A glutamate on a surface loop, next to a glycine and close to a helix, marks this site on pyridoxamine 5'-phosphate oxidase from Streptomyces. The binder is an antibody Fv.

Target sequence: MNPNDGFRELGRQECLDRLGGAPIGRVVHTRNALPAVVPVNFGLDGESAVVLRTSADSELARSIDGVVVAFEADAVDAAAHSGWSVVVTGHALVVSDPAEHDHLIRTGPRSWVASPRDVFIRIASELVTGRELVGGRTLYGVELPL

Starting design: VH: EVQLVESGGGLVQPKGSLKLSCAASGFTFSDYLMNWVRQAPGKGLEWVARIMTKARGGVTYYADSVKDRFTISRDDSQSMLYLQMNNLKTEDTAMYYCVRGFGLYWGQGTSVTVSS VL: DIQMTQSPASLSASVGETVTITCRASGNIYDGVAWFQQKQGKSPQLLVYNNNPADDGVPSRFSGSGSGTQYSLKINSLQPEDFGSYYCQHIYEFPPTFGGGTKLEIK

Predicted complex (target, then binder):
């Protein structure tokens, strides 16, 4: 189990810093007994929980409410052969408190797709892991933390 | 090694202007939102301004005490953060710190004194 | 704006004692709290973020806790290097305001 030259594990705070600057990630969950990956806009609430915005009628909202999911964001600079990835694993909950909803309308992620009935989904940052490619190049991709 | 080095502080008269700079190195500057935080002599910390990454639209935020007088900006190609301070008041006298992200790394600060 | 009321403003303690610094937010900040240490003449350093240690280098004697509007930083068994000033900050919404600070002095 030799570390790859050029990979560095990121601490929790470094992961949060990366998420703070990234606009898009992916939710990984189970749908019909199969893995599903859904690209989403996101933000950080209290700069610690991942917040998604989607339509109230979306299958995503119904599929992940109360369920443990993974959320992943990354950035790659192909010319510099560098990049990073961050994975947040935790329970997803649809936001139901009206005061919290109003707060997220003001401060949360903006929808890139017009929808009259948006809901917010909060993913708790129960496990936060990340890696950065800083030196040599790897062709094997990003590993999940143990 | 992450480094943030502020410069541009000094003595200035009320209603004057000053531009602070922060040179960043040791990390990919364009990936991070950035802040200015200040500390008046013998006083506590006060958040001043934040600028988001280009990927998040470069949106800026300001404390009410500096709104319409201060402008935060960044130059990602040069890895520089700036704070343009106009119409300075004696209340703006402070050490000004460049802060990456949510506070994991701070510069050493640059001192601004606004005095007649 | 959410205001952070930090107490006490100053505190004298001896090496080996356990101290607790508190911050009260004027509204729910949903664990969106950071705690900073500032030693005399130095820049602030992040100790605790969302009640978690900022990195592996933060001594285990520092711990954050709380929820809703009430948050605390606890320092077990004070060491000589722990004296200085401490600030809380909420990071829930703009502006992310700081508490007034607590100066921790040797008795």
């Amino acid at each position: 189990m030799n570390p790859n030259d050029g990979f560095r594990e990121l601490g929790r705070q470094e992961c949060l810093d990366r998420l703070g600057g990234a606009p898009i990630g992916r939710v990984v969950h189970t749908r019909n007994a199969l893995p599903a990956v859904v690209p989403v806009n996101f933000g950080l609430d209290g700069e610690s929980a991942v917040v998604l915005r989607t339509s109230a009628d979306s299958e995503l909202a119904r599929s992940i409410d109360g369920v443990v999911v993974a959320f992943e964001a990354d950035a790659v600079d192909a010319a510099a052969h560098s990049g990073w990835s961050v994975v947040v694993t935790g329970h997803a909950l649809v936001v139901s408190d009206p005061a919290e909803h109003d707060h997220l309308i003001r401060t949360g992620p903006r929808s890139w797709v017009a929808s009259p009935r948006d809901v917010f989904i909060r993913i708790a940052s129960e496990l936060v892991t990340g890696r950065e490619l800083v030196g040599g190049r790897t062709l094997y991709g990003v590993e999940l933390p143990l | 090694e992450v480094q943030l080095v502020e410069s541009g502080g000094g003595l200035v008269q009320p209603k004057g202007s000053l531009k602070l700079s922060c040179a960043a190195s040791g990390f990919t500057f364009s990936d991070y939102l950035m802040n200015w935080v200040r500390q008046a002599p013998g006083k506590g910390l006060e958040w001043v301004a934040r600028i988001m990454t280009k990927a998040r639209g470069g949106v800026t935020y300001y404390a009410d005490s500096v709104k319409d007088r201060f402008t935060i900006s960044r130059d990602d190609s040069q890895s520089m953060l700036y704070l343009q301070m106009n119409n300075l008041k004696t209340e703006d006298t402070a050490m000004y710190y460049c802060v990456r992200g949510f506070g994991l790394y701070w510069g050493q600060g640059t001192s601004v004194t606004v005095s007649s | 704006d959410i205001q952070m009321t930090q107490s006490p403003a100053s505190l004298s303690a001896s090496v080996g004692e356990t101290v607790t610094i508190t911050c009260r937010a004027s509204g729910n900040i949903y664990d969106g709290v950071a705690w900073f240490q500032q030693k005399q003449g130095k820049s602030p350093q992040l100790l605790v973020y969302n009640n978690n240690p900022a990195d592996d280098g933060v001594p285990s004697r520092f711990s954050g806790s709380g929820s809703g509007t009430q948050y605390s930083l606890k320092i077990n068994s004070l060491q000589p290097e722990d004296f200085g000033s401490y600030y809380c900050q909420h990071i829930y919404e703009f502006p992310p305001t700081f508490g007034g600070g607590t100066k921790l002095e040797i008795k």

All structures and binding changes here come from computational prediction, with nothing measured. Antibody residues are marked heavy or light, and all others belong to the target. Numbering runs sequentially along each chain. The parent sequence is the best design so far.

## Mutant 1

Problem: Heavy Y32 lies against D17 and R18 and hydrogen-bonds to R18, while light A54 grazes Q13. What does heavy Y32->R + light A54->P do?

Solution: The mutant is predicted to bind far more weakly and is dropped. No reliable pose emerges, but arginine may be repelled by R18.

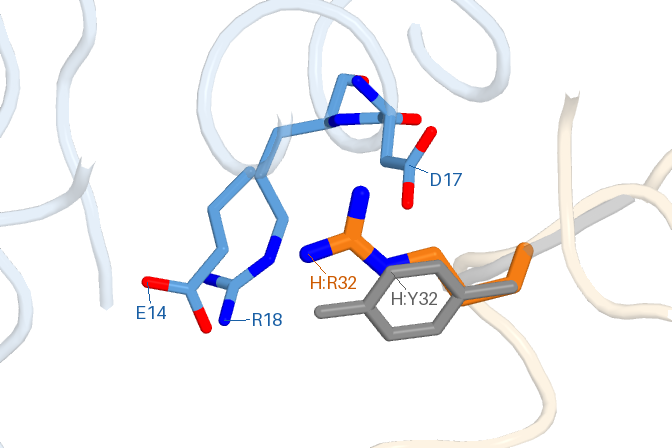
Heavy Y32->R is overlaid on the parent pose near E14, D17 and R18, with the old side chain gray, the new orange and the target blue. Each close-up shows one of several predicted models, with close polar atoms joined by dashes; the description keeps to bonds found in a majority of the models.

## Mutant 2

Problem: Light D31 has no stable contact, light G32 brushes G46, and light I91 rests on G46 and E47. How does light D31->E + light G32->S + light I91->T fare?

Solution: It is predicted to bind more tightly and becomes the parent sequence. Light S32 settles against G46, and light T91 hydrogen-bonds to the G46 backbone while still touching E47. Light E31 stays unengaged, and light Y92 loses its hydrogen bond to H103. Small polar side chains probably suit the backbone that glycine leaves exposed, though no replacement is tested alone.

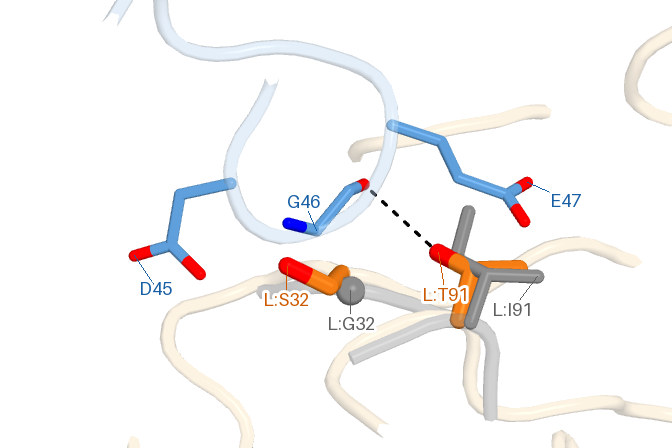
Light I91->T and light G32->S appear beside D45, G46 and E47.

## Mutant 3

Problem: Heavy R56 hydrogen-bonds to the backbone of L19, G20 and A22. Heavy L104 meets Q13 and E14, and light E93 skims H103 and R106. What follows from heavy R56->Y + heavy L104->F + light E93->P?

Solution: Predicted binding is much weaker, so the parent sequence stays. The pose is uncertain, but tyrosine probably cannot reproduce arginine's several bonds to the backbone.

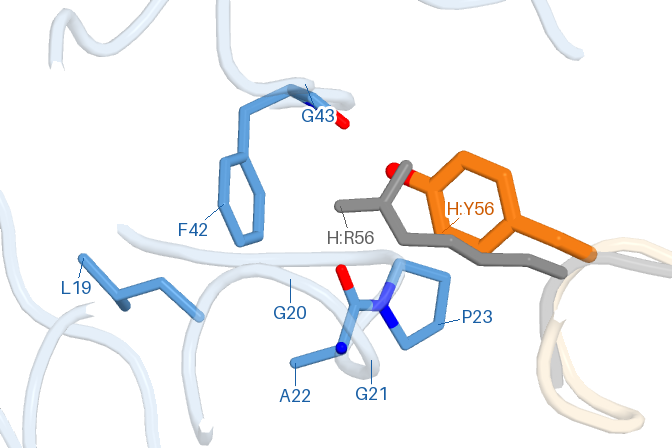
Heavy R56->Y is overlaid on the parent pose near L19 through P23.

## Mutant 4

Problem: Heavy A55 touches P23, light T91 bonds to the G46 backbone, and light E93 just reaches H103 and R106. What about heavy A55->V + light T91->A + light E93->N?

Solution: This combination is predicted to bind far more weakly and is set aside. It has no dependable pose. Alanine lacks threonine's hydroxyl and valine may crowd P23, so either could contribute.

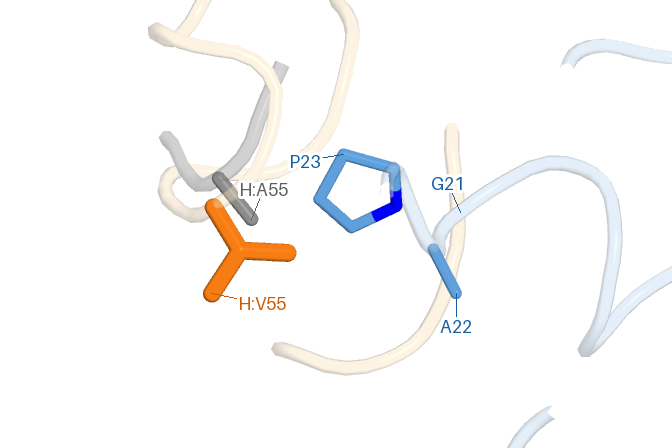
Heavy A55->V is shown with G21, A22 and P23.

## Mutant 5

Problem: Heavy Y105 grazes E14, light N52 contacts R12, and light Y92 leans on H103. How does heavy Y105->F + light N52->G + light Y92->R compare?

Solution: The parent sequence stands, as the mutant is expected to bind much more weakly. Its placement is unresolved, leaving the loss of an aromatic ring against H103 as one possible cause.

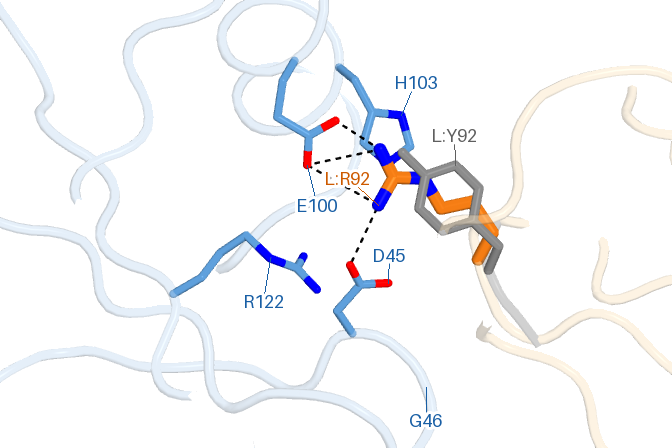
Light Y92->R appears with D45, G46, E100, H103 and R122.

## Mutant 6

Problem: Heavy Y32 covers D17 and R18, light N50 hydrogen-bonds to S48, and light T91 bonds to the G46 backbone. What comes of heavy Y32->G + light N50->D + light T91->S?

Solution: Much weaker binding is predicted, and nothing is kept. No pose is convincing. Glycine may leave a gap where the ring sits, and aspartate may be unwelcome near the acidic E47.

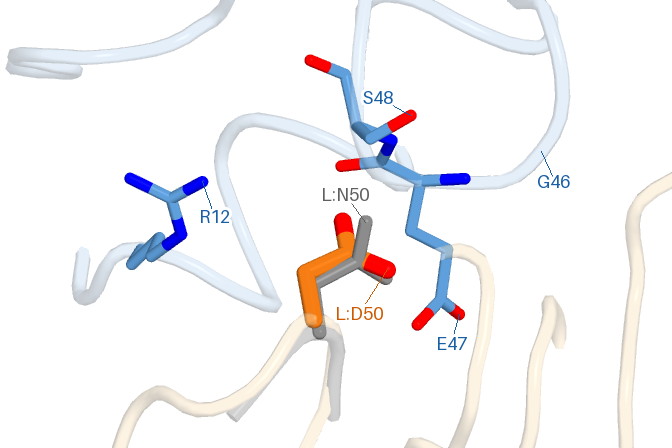
Light N50->D is drawn with R12, G46, E47 and S48.

## Mutant 7

Problem: Heavy D31 hydrogen-bonds to W84, heavy R50 forms a salt bridge with E47, and light S32 sits against G46. What does heavy D31->N + heavy R50->S + light S32->P change?

Solution: The mutant is discarded, being predicted to bind far more weakly. Its contacts are uncertain, but removing the positive partner of E47 is a plausible cost.

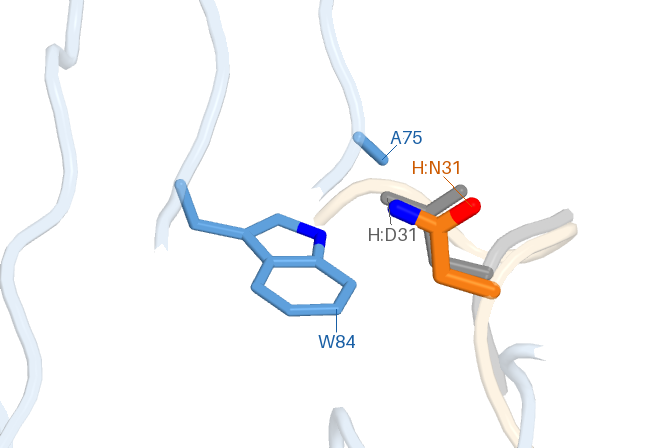
Heavy D31->N is overlaid on the parent pose near A75 and W84.

## Mutant 8

Problem: Heavy D31 bonds to W84, heavy T53 to the G21 backbone, and heavy R56 to the backbone on either side of G21. How does heavy D31->E + heavy T53->H + heavy R56->W perform?

Solution: It is predicted to bind much more weakly, leaving the parent sequence in place. No clear pose forms. Bulky rings may disrupt the close hydrogen bonding around G20 and G21.

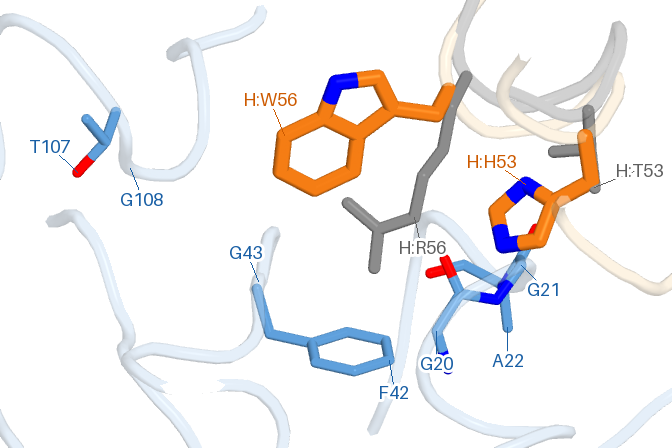
Heavy R56->W and heavy T53->H are overlaid on the parent pose near G20, G21, A22 and F42.

## Mutant 9

Problem: Light N52 rests against R12, and light P96 makes no lasting target contact. What happens with light N52->K + light P96->K?

Solution: This mutant is predicted to bind far more tightly and becomes the parent sequence. Light K96 forms a salt bridge with E47, joining heavy R50. Light K52 still lies against R12 despite their like charges. A second positive partner for E47 plausibly explains the gain, but the two replacements are not separated.

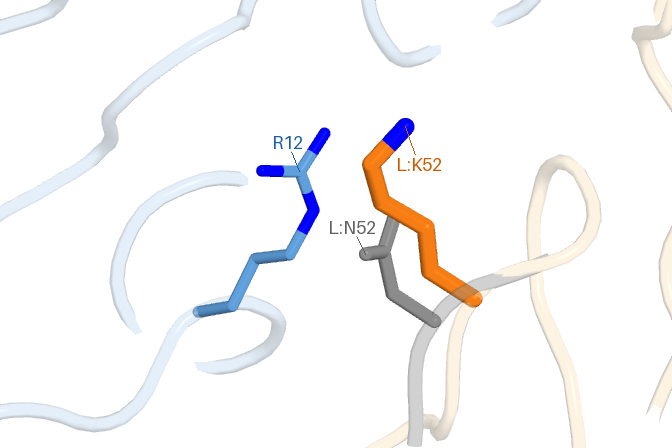
Light N52->K is shown beside R12.

## Mutant 10

Problem: Heavy A55 meets P23, light A54 brushes Q13, and light Y92 lies on H103. What is the effect of heavy A55->T + light A54->H + light Y92->F?

Solution: The design is predicted to bind more weakly and is not kept. Heavy T55 and light F92 retain their partners, light H54 presses on Q13, and light D55 gains contacts with G11 and R12. Light Y30 loses touch with E100. These mixed changes do not clearly explain the decline.

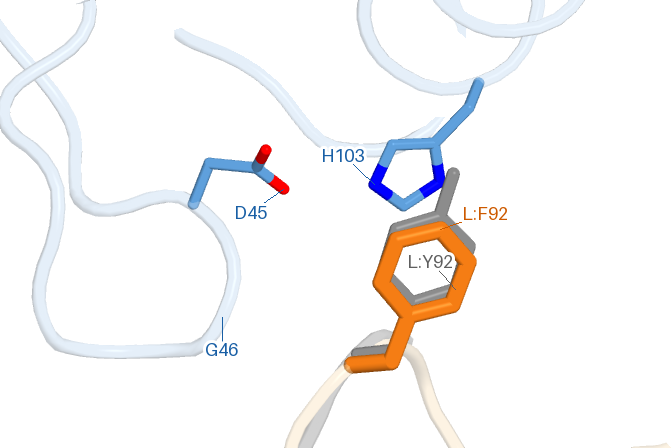
Light Y92->F appears with D45, G46 and H103.

## Mutant 11

Problem: Heavy D31 bonds to W84, heavy R56 bonds to the backbone of L19, G20, A22 and now F42, and heavy Y105 skims E14. Where does heavy D31->I + heavy R56->Y + heavy Y105->F lead?

Solution: Predicted binding weakens, and the parent sequence holds. Heavy I31 touches R18, heavy Y56 rests on A22 and P23, and heavy F105 has no stable contact. The hydrogen bonds from both old side chains disappear, as does the salt bridge from heavy R100 to D17. Nonpolar contact seems a poor substitute for them.

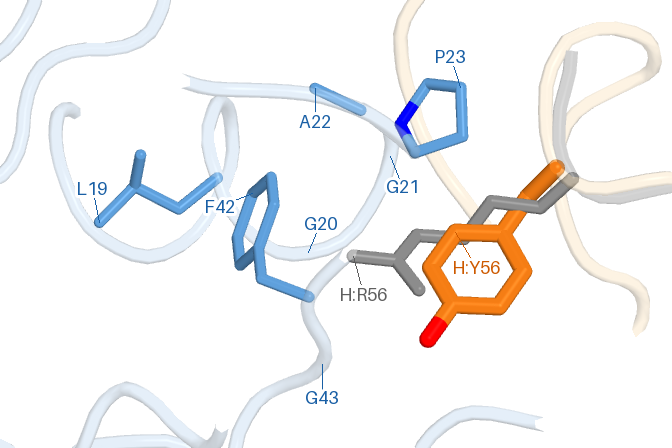
Heavy R56->Y is drawn with L19 through P23, F42 and G43.

## Mutant 12

Problem: Heavy R56 holds the backbone around G20, heavy G101 grazes D17, and light N50 now only brushes G46 and S48. What results from heavy R56->H + heavy G101->Q + light N50->S?

Solution: Modelled to bind far more weakly, the mutant is dropped. Its pose is unreliable. Histidine may be too short to make arginine's bonds, and glutamine may crowd D17.

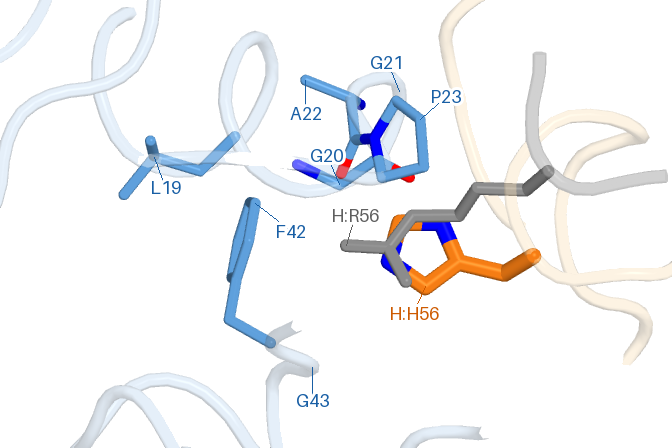
Heavy R56->H is shown with L19 through P23, F42 and G43.

## Mutant 13

Problem: Heavy Y32 contacts D17 and R18, and heavy R50 pairs with E47. Light E93 now hydrogen-bonds to H103 and forms a salt bridge with R106. How does heavy Y32->H + heavy R50->D + light E93->Y turn out?

Solution: It is predicted to bind much more weakly than the parent sequence, which is retained. No trustworthy pose is found. Likely costs are the removal of two salt-bridge partners and a new negative charge near E47.

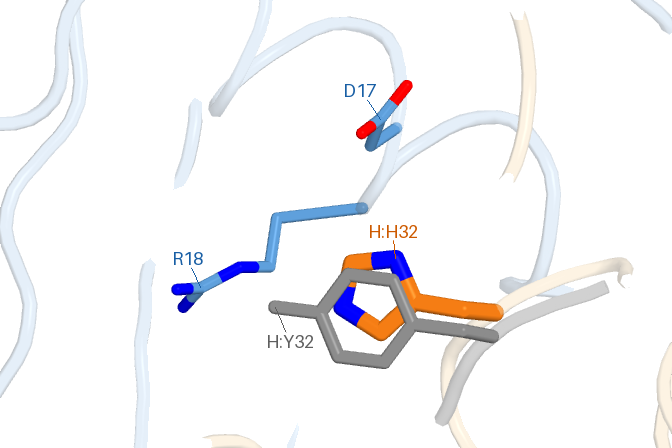
Heavy Y32->H is overlaid on the parent pose beside D17 and R18.

## Mutant 14

Problem: Heavy L33 sits on G20. Light Y49, a framework residue, touches Q13, L16 and E47 and hydrogen-bonds to both the backbone and side chain of E47. What does heavy L33->E + light Y49->I do?

Solution: Far weaker binding is predicted, and neither replacement is kept. Heavy E33 brings a like charge close to E47, light I49 contacts only Q13, and heavy F102 loses contact with G20. Repulsion and lost hydrogen bonds at E47 probably both contribute.

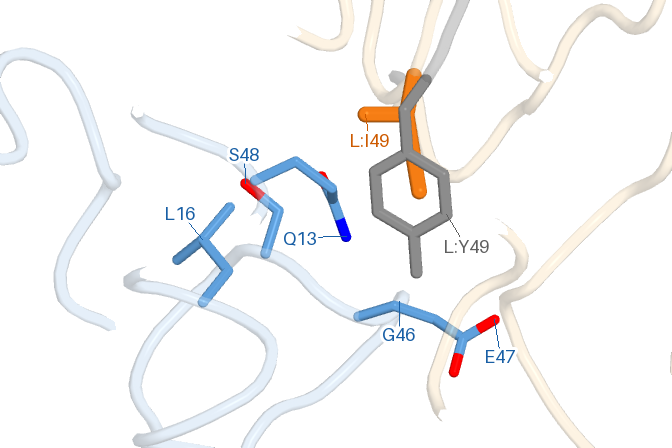
Light Y49->I appears with Q13, L16, G46, E47 and S48.

## The final design and what the target wants

The best design is mutant 9, predicted to bind far more tightly than the start. It carries light D31->E + light G32->S + light I91->T + light N52->K + light P96->K.

Final sequence: VH: EVQLVESGGGLVQPKGSLKLSCAASGFTFSDYLMNWVRQAPGKGLEWVARIMTKARGGVTYYADSVKDRFTISRDDSQSMLYLQMNNLKTEDTAMYYCVRGFGLYWGQGTSVTVSS VL: DIQMTQSPASLSASVGETVTITCRASGNIYESVAWFQQKQGKSPQLLVYNNKPADDGVPSRFSGSGSGTQYSLKINSLQPEDFGSYYCQHTYEFPKTFGGGTKLEIK

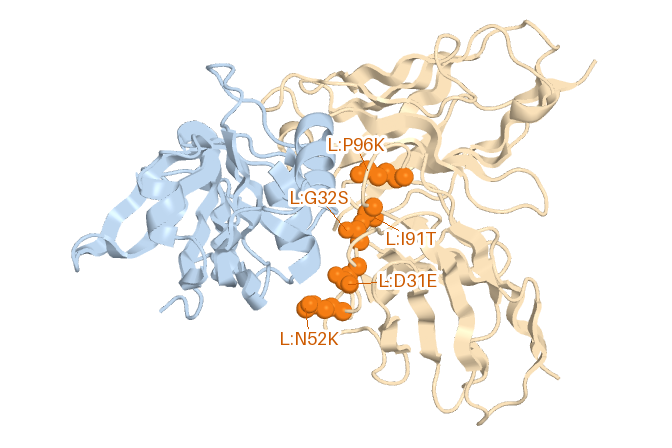
The final complex shows the target in pale blue and the binder in pale orange, with side chains that differ from the start as orange spheres.

The predictions favor surrounding E47 with positive charge, from heavy R50 and light K96, and with hydrogen bonds from light Y49. Next door at G46, they favor small polar side chains such as light S32 and light T91.

Along the helix, the favored design sets aromatic heavy Y32 and heavy F102 against D17 and its neighbors, and pairs heavy R100 with D17. At the helix end, heavy T53 and heavy R56 hydrogen-bond to exposed backbone. Heavy D31 bonds to W84, while light Y92 and light E93 supply a ring for H103 and an acid for R106.

The predictions argue against acids near E47, rings in place of heavy R56, and giving up heavy Y32 or light Y49. Because every mutant combines replacements, each of these single-position preferences remains an inference.